Stepwise Changes to an Antibody Fv Against a YopX Domain Protein

The target was a YopX protein domain-containing protein from Lachnospiraceae, and the binder was an antibody Fv with a heavy chain (HC) and a light chain (LC).

Target sequence: MRIRGFNEKKQEWVIIEITDGGAMVGLENWYDIASCSVGVSTEKADMRGKEVFQGDIILSYSTDIEMEIKYGCYQSYCPEDKCVMNNIGFYAVGETLKDMPIGPLDEYAIVIANTYGK

Starting Fv, HC and LC: VH: QVQLVQSGAEVKKPGSSVKVSCKASGGSIRRVYFSWVRQAPGQGLEWMGGIAPILGTANYAQKFQGRVTITADESTSTAYMELSSLRSEDTAVYYCARANIENAISPYYRLLGPKIWGQGTTVTVSS VL: QSALTQPASVSASPGQSITISCTGTSSVDLEDEDVSWYQQHPGKAPKLLIFDDNLRASGVSHRFSGSKSGNTASLTISGLQAEDEADYYCASTDDNGPVVFGTGTKVTVL

This is the structural model for those sequences.
């Protein structure tokens, strides 16, 4: 599991990683982190190979719609079951769209910004 | 689906001005850049300038600096290009094109290549 | 200011492959810039084919591919078809503005 945060003193992003064995890598750089910058990696990449994190703003190159990547509870419609489902996980939010699962980000998404602005 | 619709064709006399509009419909105009590109008969594409309404910045190609004014009205999702002191060599098709902005943190930003184009506006300058 | 350099024309028979070159100028070094490619049929607006050197825009056939080596970008059209007959432009950023177009290449399908 990978987590990013912005170091305000160095003016750079820092990543910590929790390995499969439970070890935490990169803690020595995890200081002066802006709490509102913290985001968990989706462990997926965009079309350009850039790792996508919670709090990223992506552009869908198929629809031209911007979406924010979030983690939490969201509702989605299942066409096969004809019902609204409650889900926990990563999802995408757009101004004019219902919340949706992120899907294969490397097929359609470009990271263009993030909610922290750095 | 985003579309760009431009104003109609114009016939102008030398020394006058023309103002072409480009209305965006069908999508968010957040983090977008409107470019103006012209094409004289039988010639290639020539970038004139552009504007990022959300960043409040306009850029002009050196060749057109002083003759072109590019503005945008965010409330109507419309960009404008005005070219003054028209000459016969300004006869061309004028396109608006829309690109997305990446890393829109002033003063630095990066443009993704223009993707959505208007239908073009023919401007004819003749005596 | 200066247009990127492209060949004026390229022709081939249906089913063949062609490559269109795009060379940077003294003010625009394509090694450091992102290149896009546009297709334009007569009387129509340009259509984006390739962005970021080699990524296809949505709905663009896999017959179109882009590459870049040093100061030269290339568009390859494989399996040439009659509808590919059009003008093609590369584009990138130069020192004087956010977009610089190439001189354009007319593709003729024989």
């Amino acid at each position: 599991m990978r987590i990013r945060g912005f170091n305000e003193k160095k003016q750079e992003w820092v990543i910590i990683e929790i390995t499969d064995g439970g070890a935490m890598v990169g803690l020595e750089n995890w200081y002066d982190i802006a709490s509102c910058s913290v985001g968990v990696s989706t462990e997926k990449a965009d079309m350009r190979g850039k790792e996508v994190f919670q709090g990223d703003i992506i552009l869908s190159y198929s629809t031209d719609i911007e979406m924010e990547i979030k983690y939490g509870c969201y509702q989605s419609y299942c066409p096969e079951d004809k019902c609204v489902m409650n889900n926990i996980g990563f999802y995408a939010v757009g101004e004019t769209l219902k919340d949706m699962p992120i899907g294969p980000l490397d097929e359609y998404a470009i990271v263009i910004a993030n909610t922290y602005g750095k | 689906q985003v579309q760009l619709v431009q104003s109609g064709a114009e016939v102008k006399k030398p020394g006058s001005s023309v103002k072409v509009s480009c209305k965006a419909s069908g999508g968010s105009i957040r983090r977008v850049y409107f470019s103006w590109v012209r094409q004289a008969p039988g010639q290639g594409l020539e970038w004139m300038g552009g504007i990022a309404p959300i960043l409040g910045t306009a850029n002009y190609a050196q060749k057109f600096q002083g003759r072109v004014t590019i503005t945008a009205d965010e409330s109507t999702s419309t960009a404008y290009m005005e070219l003054s002191s028209l000459r016969s060599e300004d006869t061309a098709v004028y396109y608006c094109a829309r690109a997305n902005i990446e890393n829109a943190i002033s003063p630095y930003y990066r443009l993704l290549g223009p993707k959505i184009w208007g239908q073009g506006t023919t401007v004819t300058v003749s005596s | 200011q200066s247009a990127l350099t492209q060949p004026a024309s390229v022709s081939a028979s249906p089913g063949q492959s062609i490559t269109i070159s795009c060379t940077g100028t003294s003010s625009v070094d394509l090694e450091d810039e992102d290149v896009s490619w546009y297709q334009q049929h007569p009387g129509k607006a340009p259509k984006l084919l390739i962005f970021d050197d080699n990524l296809r825009a949505s709905g663009v056939s896999h017959r179109f591919s882009g590459s870049k080596s040093g100061n030269t970008a290339s568009l390859t059209i494989s399996g040439l078809q009659a509808e590919d007959e059009a003008d093609y432009y590369c584009a990138s950023t130069d020192d004087n503005g956010p977009v610089v177009f190439g001189t354009g290449t007319k593709v003729t399908v024989l």

Everything below, structures and outcomes alike, was computed, and no binding was measured in any assay. Residues are numbered sequentially along each chain.

The first step combined HC R30K + HC K115L + LC R56T. HC R30, in CDR-H1, made only slight contact with target E66 and E95, and LC R56, in CDR-L2, only grazed target M47. HC K115, in CDR-H3, did much more: its side chain hydrogen-bonded to the backbone of target Y61, it packed against Y61 and D64, and it formed a salt bridge with D64. What happened to predicted binding with these changes was that it went down by a large margin, so the working design stayed as it was. The model gave no dependable placement for the variant, so its new contacts can't be read. A likely factor is that leucine has no charge to offer D64, though the three changes were not separated.

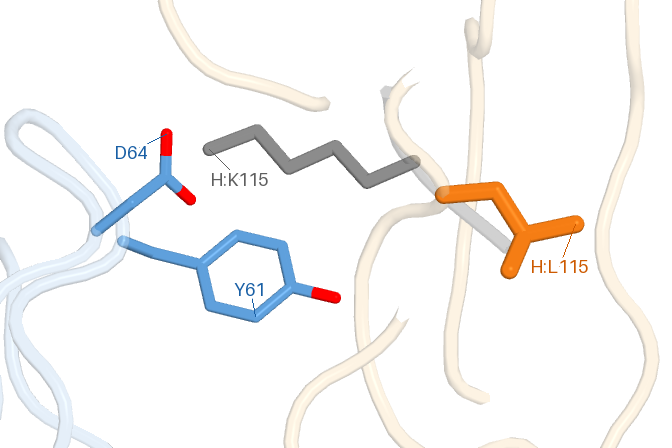
HC K115L, laid onto the earlier design's pose, with the old side chain in gray, the new one in orange and target Y61 and D64 in blue. The close-ups each come from a single predicted structure, whose polar contacts are dashed; the discussion ignores those that don't recur across predictions.

The second step was HC R110K + LC F51Y + LC S58G. HC R110, in CDR-H3, sat close to target R48, which carries the same charge. LC F51, a framework residue beside CDR-L2, packed against target M47, Y61 and I110, and LC S58, in CDR-L2, packed against target S62. The predicted affinity conferred by this trio trailed that of the working design by a wide margin, and none of it was kept. Again the pose was too uncertain to show what replaced the old contacts. Tyrosine would have brought a polar group to a largely greasy patch and glycine would have removed a side chain, but either explanation is only a guess.

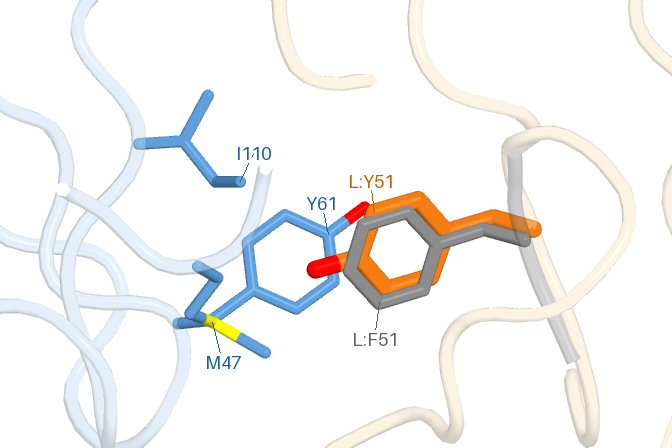
LC F51Y, laid onto the earlier design's pose, near target M47, Y61 and I110.

The third step was a single change, HC N103E. N103 sits in CDR-H3, where its backbone hydrogen-bonded to the backbone of target I112. What was modeled here appeared to enhance binding to the target, and E103 was carried into the working design. The backbone hydrogen bond to I112 remained, and the residue now packed against target A113 as well. Elsewhere, HC V2 and HC I116 gained packing against target D64. The longer side chain probably helped by reaching more of the target surface while leaving the backbone pairing intact.

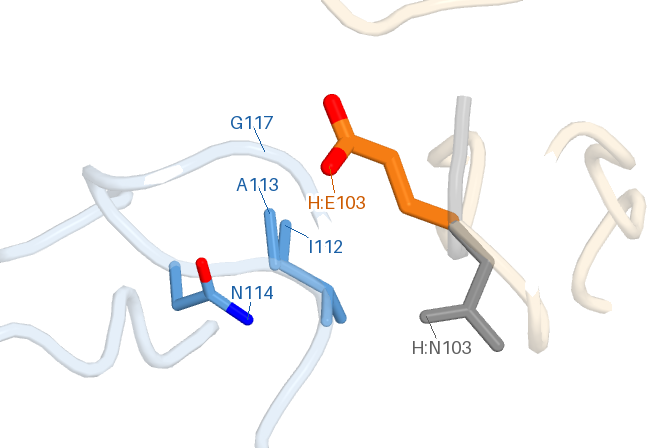
HC N103E, with target I112, A113, N114 and G117.

Next came HC N100L, also alone. N100 is in CDR-H3 and packed against target L59. With this change, predicted binding went down sharply, and N100 was retained. The variant's position was not modeled reliably, so its contacts offer no direct explanation. Leucine might look like a natural partner for L59, but the acidic residues D64 and E66 are also nearby, and giving up a polar side chain there may have been costly.

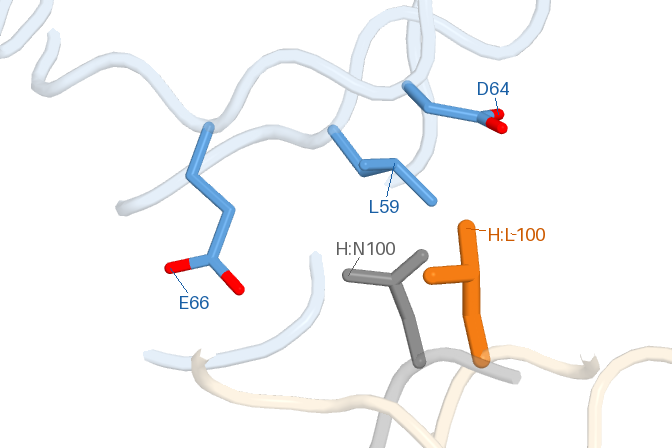
HC N100L, with target L59, D64 and E66.

The fifth step joined HC R31F + HC R110Q + HC K115L. R31, in CDR-H1, packed against target E66 and formed a salt bridge with it. R110 still lay near the like-charged target R48, while K115 held Y61 and D64 as before. The predicted affinity conferred by the combination trailed that of the working design by a large margin, and the changes were dropped. No trustworthy pose came out of the modeling. Two of the three replacements removed a positive charge that had faced an acidic target residue, which is a plausible reason for the drop, but the blame can't be divided among them.

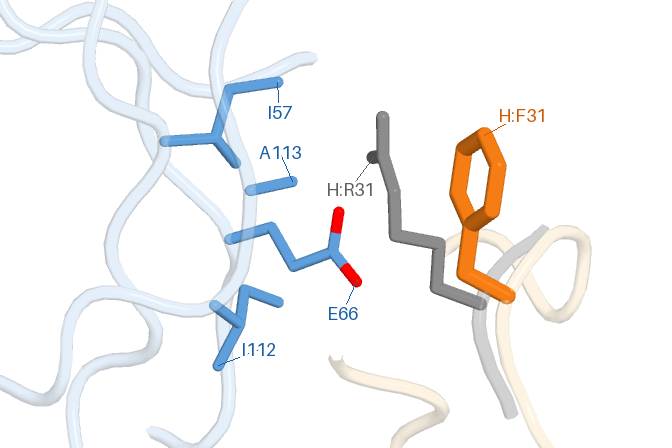
HC R31F, laid onto the earlier design's pose, near target I57, E66, I112 and A113.

The sixth step was HC I105D + HC P114L + LC N54R. The first two positions are in CDR-H3 and the third is in CDR-L2, and none of the three old residues had a lasting contact with the target in the working design. What was modeled in this case appeared to enhance binding to the target, and all three changes were carried forward. D105 formed a salt bridge with target K50, R54 came just within reach of target R48, and L114 still made no steady contact. HC R31 also began packing against target I112, and HC N100 hydrogen-bonded to target D64. Some packing was lost: HC K115 and HC I116 against D64, and LC F51 against M47. The new pairing of opposite charges at D105 is the clearest candidate for the gain, but the step did not isolate it.

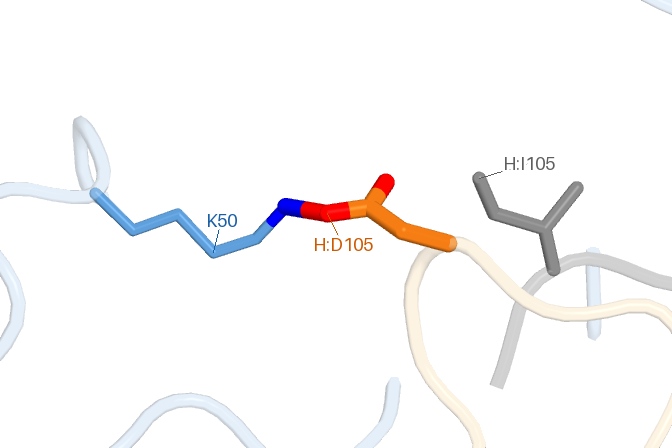
HC I105D, with target K50.

Then HC R31N + HC K115R + LC D52S were tried together. R31 now packed against target E66 and I112 and kept its salt bridge with E66. K115 still bonded to the backbone of Y61, packed against Y61 and paired with D64. LC D52, in CDR-L2, formed a salt bridge with target R48. With these changes, predicted binding went down by a wide margin, and the working design was unchanged. N31 kept only a hydrogen bond to E66, and S52 made little more than glancing contact with R48. R115 reproduced all of the lysine's contacts and added packing against D64, and LC L55 gained packing against M47. The loss of two salt bridges, at HC 31 and LC 52, fits the result, although the arginine at 115 can't be cleared.

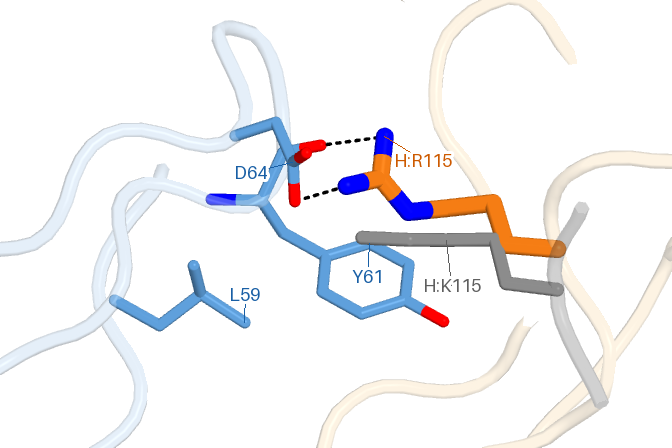
HC K115R, with target L59, Y61 and D64.

The eighth step was HC E103P + LC F51H + LC S58T. E103 had its backbone hydrogen bond to I112 and its packing against A113, F51 packed against Y61 and I110, and S58 lightly met Y61 and S62. The predicted affinity conferred by this set fell far short of the working design's, so all three original residues stayed. The new contacts could not be read from an uncertain pose. Histidine is more polar than phenylalanine and may have suited the patch around I110 less well, but the proline or the threonine could equally have been responsible.

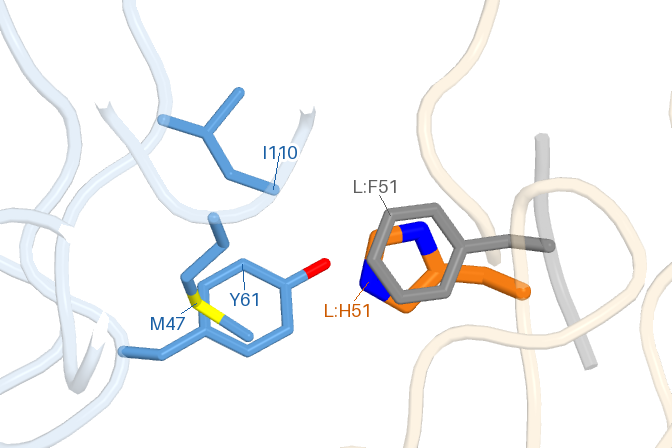
LC F51H, with target M47, Y61 and I110.

HC R110E came next, by itself. In the working design of that moment, R110 had no steady contact with the target. What was modeled appeared to impair binding to the target severely, and R110 was kept. E110 had no steady contact either, so the contacts do not explain the size of the drop.

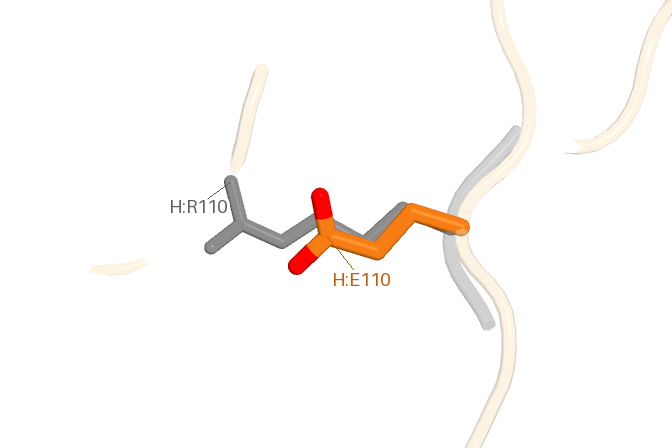
HC R110E, with no target residue close enough to be drawn.

The tenth step put together HC L112S + HC K115G + LC F51L. L112, in CDR-H3, lightly touched target R48, L59, Y61, I110 and I112. K115 and F51 held the contacts already described. Predicted binding went down by a large margin with this trio, and the working design stood. The model did not place the variant dependably. Each change removed something: greasy bulk at 112, a charged side chain at 115 and an aromatic ring at 51. Their combined loss probably mattered, but their shares are unknown.

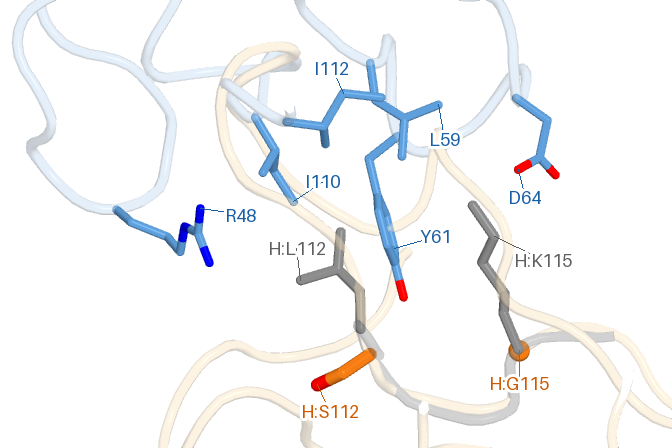
HC K115G and HC L112S, laid onto the earlier design's pose, near target R48, L59, Y61, D64, I110 and I112.

The eleventh step was HC E102I alone. E102, in CDR-H3, formed a salt bridge with target R48 and packed against target I112. The predicted affinity conferred by E102I exceeded that of the working design, and I102 was carried forward. The salt bridge was gone, but I102 packed against both R48 and I112. HC L112 now packed against target I110, while HC R31 lost its packing against E66. Isoleucine probably suited the greasy I112 better than a charged side chain did, enough to outweigh the lost pairing.

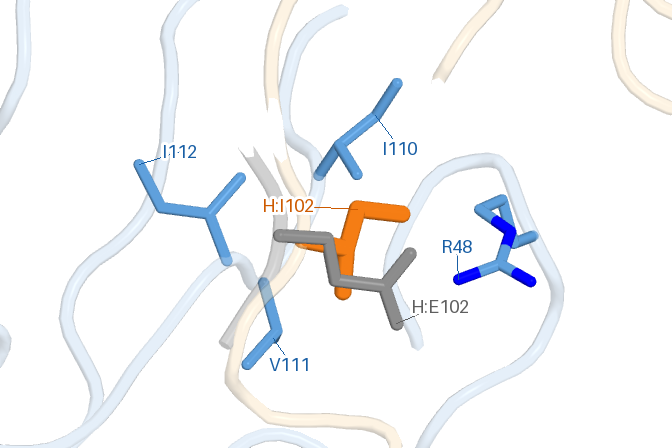
HC E102I, with target R48, I110, V111 and I112.

After that came HC S106T + LC E33L + LC N96E, in CDR-H3, CDR-L1 and CDR-L3. None of the old residues had a steady contact with the target. What was modeled appeared to leave binding to the target about the same, and the changes were not adopted. T106 came into slight contact with target K118, and the two light-chain positions still made no steady contact. Residues this far from the interface would be expected to have little influence.

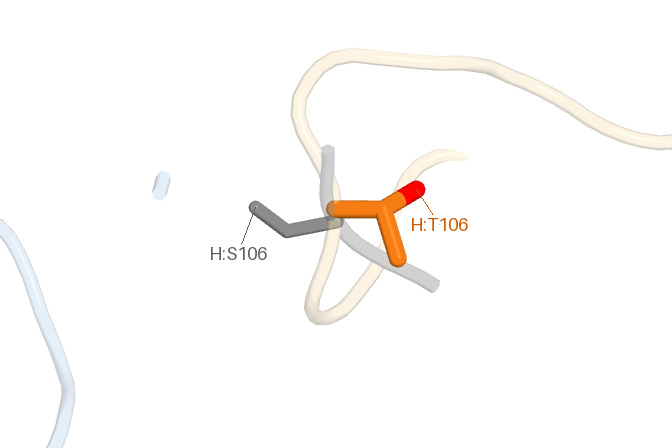
HC S106T, with no target residue close enough to be drawn.

The next step returned to position 102 with HC I102P. I102 packed against target R48 and I112. With this change, predicted binding went down sharply, and isoleucine stayed. P102 made only faint contact with R48, V111 and I112. HC E103 gained a salt bridge with K50, and the backbone of HC L112 gained a hydrogen bond to Y61, but LC D52 lost its salt bridge with R48. The smaller proline probably gave up too much packing for the new bonds to repay.

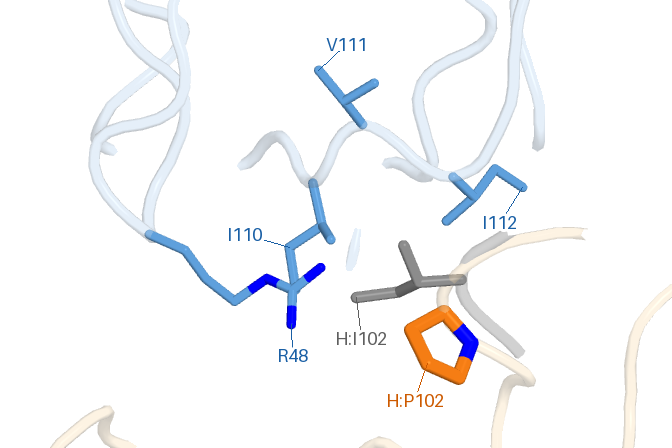
HC I102P, with target R48, I110, V111 and I112.

HC K115Y + LC D34V + LC A57G followed. K115 still held Y61 and D64, LC D34, in CDR-L1, brushed target R48, and LC A57, in CDR-L2, brushed target Y61. The predicted affinity conferred by the combination trailed far behind that of the working design, which did not change. Y115 hydrogen-bonded to D64 and packed against it, but the contacts with Y61 and the salt bridge were gone. V34 had no steady contact, G57 still touched Y61 lightly, and HC R31 gained packing against A113. An uncharged tyrosine can't replace lysine's charge pairing with D64, which may be the main cost here.

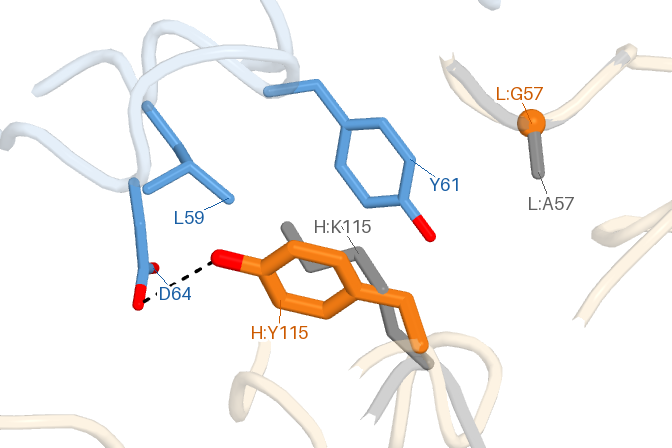
HC K115Y and LC A57G, with target L59, Y61 and D64.

HC R110E was then tried again, now with I102 in place of E102. R110 once more lay close to the like-charged target R48. What was modeled this time appeared to leave binding to the target about the same, and R110 remained. E110 formed a salt bridge with R48, yet this brought no clear predicted gain. Since only position 102 had changed between the two attempts, the effect of E110 seems to depend on its neighbors.

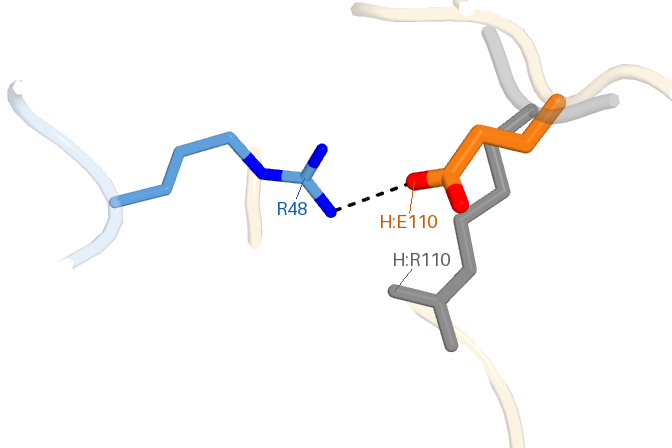
HC R110E, with target R48.

LC D34G + LC A57I + LC S58N came next. D34 and A57 made slight contact with R48 and Y61 respectively, and S58 packed against S62. Predicted binding went down plainly with these changes, and they were set aside. I57 now packed against Y61 and N58 still packed against S62, while HC L112 gained packing against Y61 and LC F51 against M47. G34 had no steady contact, and LC D52 lost its packing against R48. Weaker contact between the acidic light-chain residues and R48 may have outweighed the added packing, though the step can't confirm it.

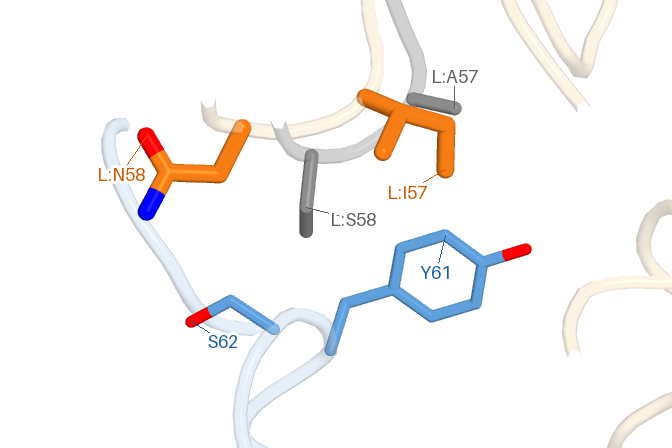
LC S58N and LC A57I, with target Y61 and S62.

That was the last step. The best design overall was the one reached with HC E102I, which also carried HC N103E, HC I105D, HC P114L and LC N54R. It was predicted to bind far better than the starting Fv.

Best design, HC and LC: VH: QVQLVQSGAEVKKPGSSVKVSCKASGGSIRRVYFSWVRQAPGQGLEWMGGIAPILGTANYAQKFQGRVTITADESTSTAYMELSSLRSEDTAVYYCARANIIEADSPYYRLLGLKIWGQGTTVTVSS VL: QSALTQPASVSASPGQSITISCTGTSSVDLEDEDVSWYQQHPGKAPKLLIFDDRLRASGVSHRFSGSKSGNTASLTISGLQAEDEADYYCASTDDNGPVVFGTGTKVTVL

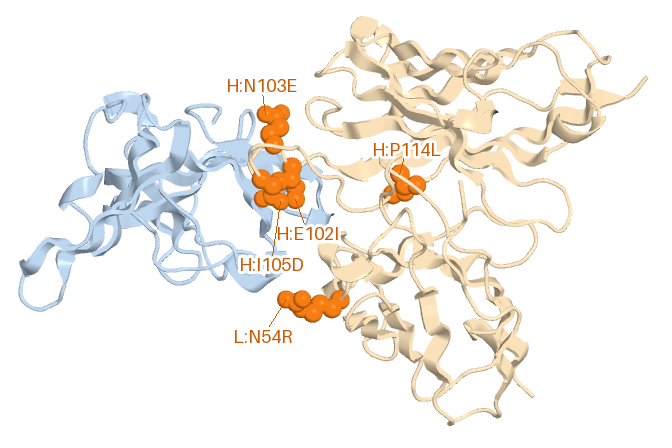
The whole final complex, with the target in pale blue, the binder in pale orange and the side chains that differ from the start as orange spheres.

What this target wants, as far as the predictions show, is a CDR-H3 that pairs with the I112 and A113 strand and places positive charge near the acidic residues D64 and E66. Position HC 102 favors a greasy side chain with some bulk: isoleucine was predicted to do better than glutamate, and proline much worse. At HC 103, glutamate was favored over asparagine. At HC 100, asparagine should stay, since leucine alone was predicted to be very costly, and in the final model N100 both packs against L59 and hydrogen-bonds to D64.

HC K115 and HC R31 are best left positive, to face D64 and E66. Every replacement tried at either position came with a large predicted loss, but always alongside other changes, so the evidence is suggestive. Even arginine at 115, which kept the contacts, was in a losing set. An acidic residue at HC 105 is favored, with the same doubt; it paired with K50 when introduced and with R48 in the final model.

On the light chain, the predictions favor keeping F51 against Y61 and I110, and D52 against R48. Tyrosine, histidine and leucine at 51 and serine at 52 all appeared in losing combinations. S58 is also safest unchanged, on similarly mixed evidence. What to avoid is removing charges that face an opposite charge on the target, trimming the greasy contacts around I112 and I110, and assuming that a new salt bridge will pay, as HC R110E showed.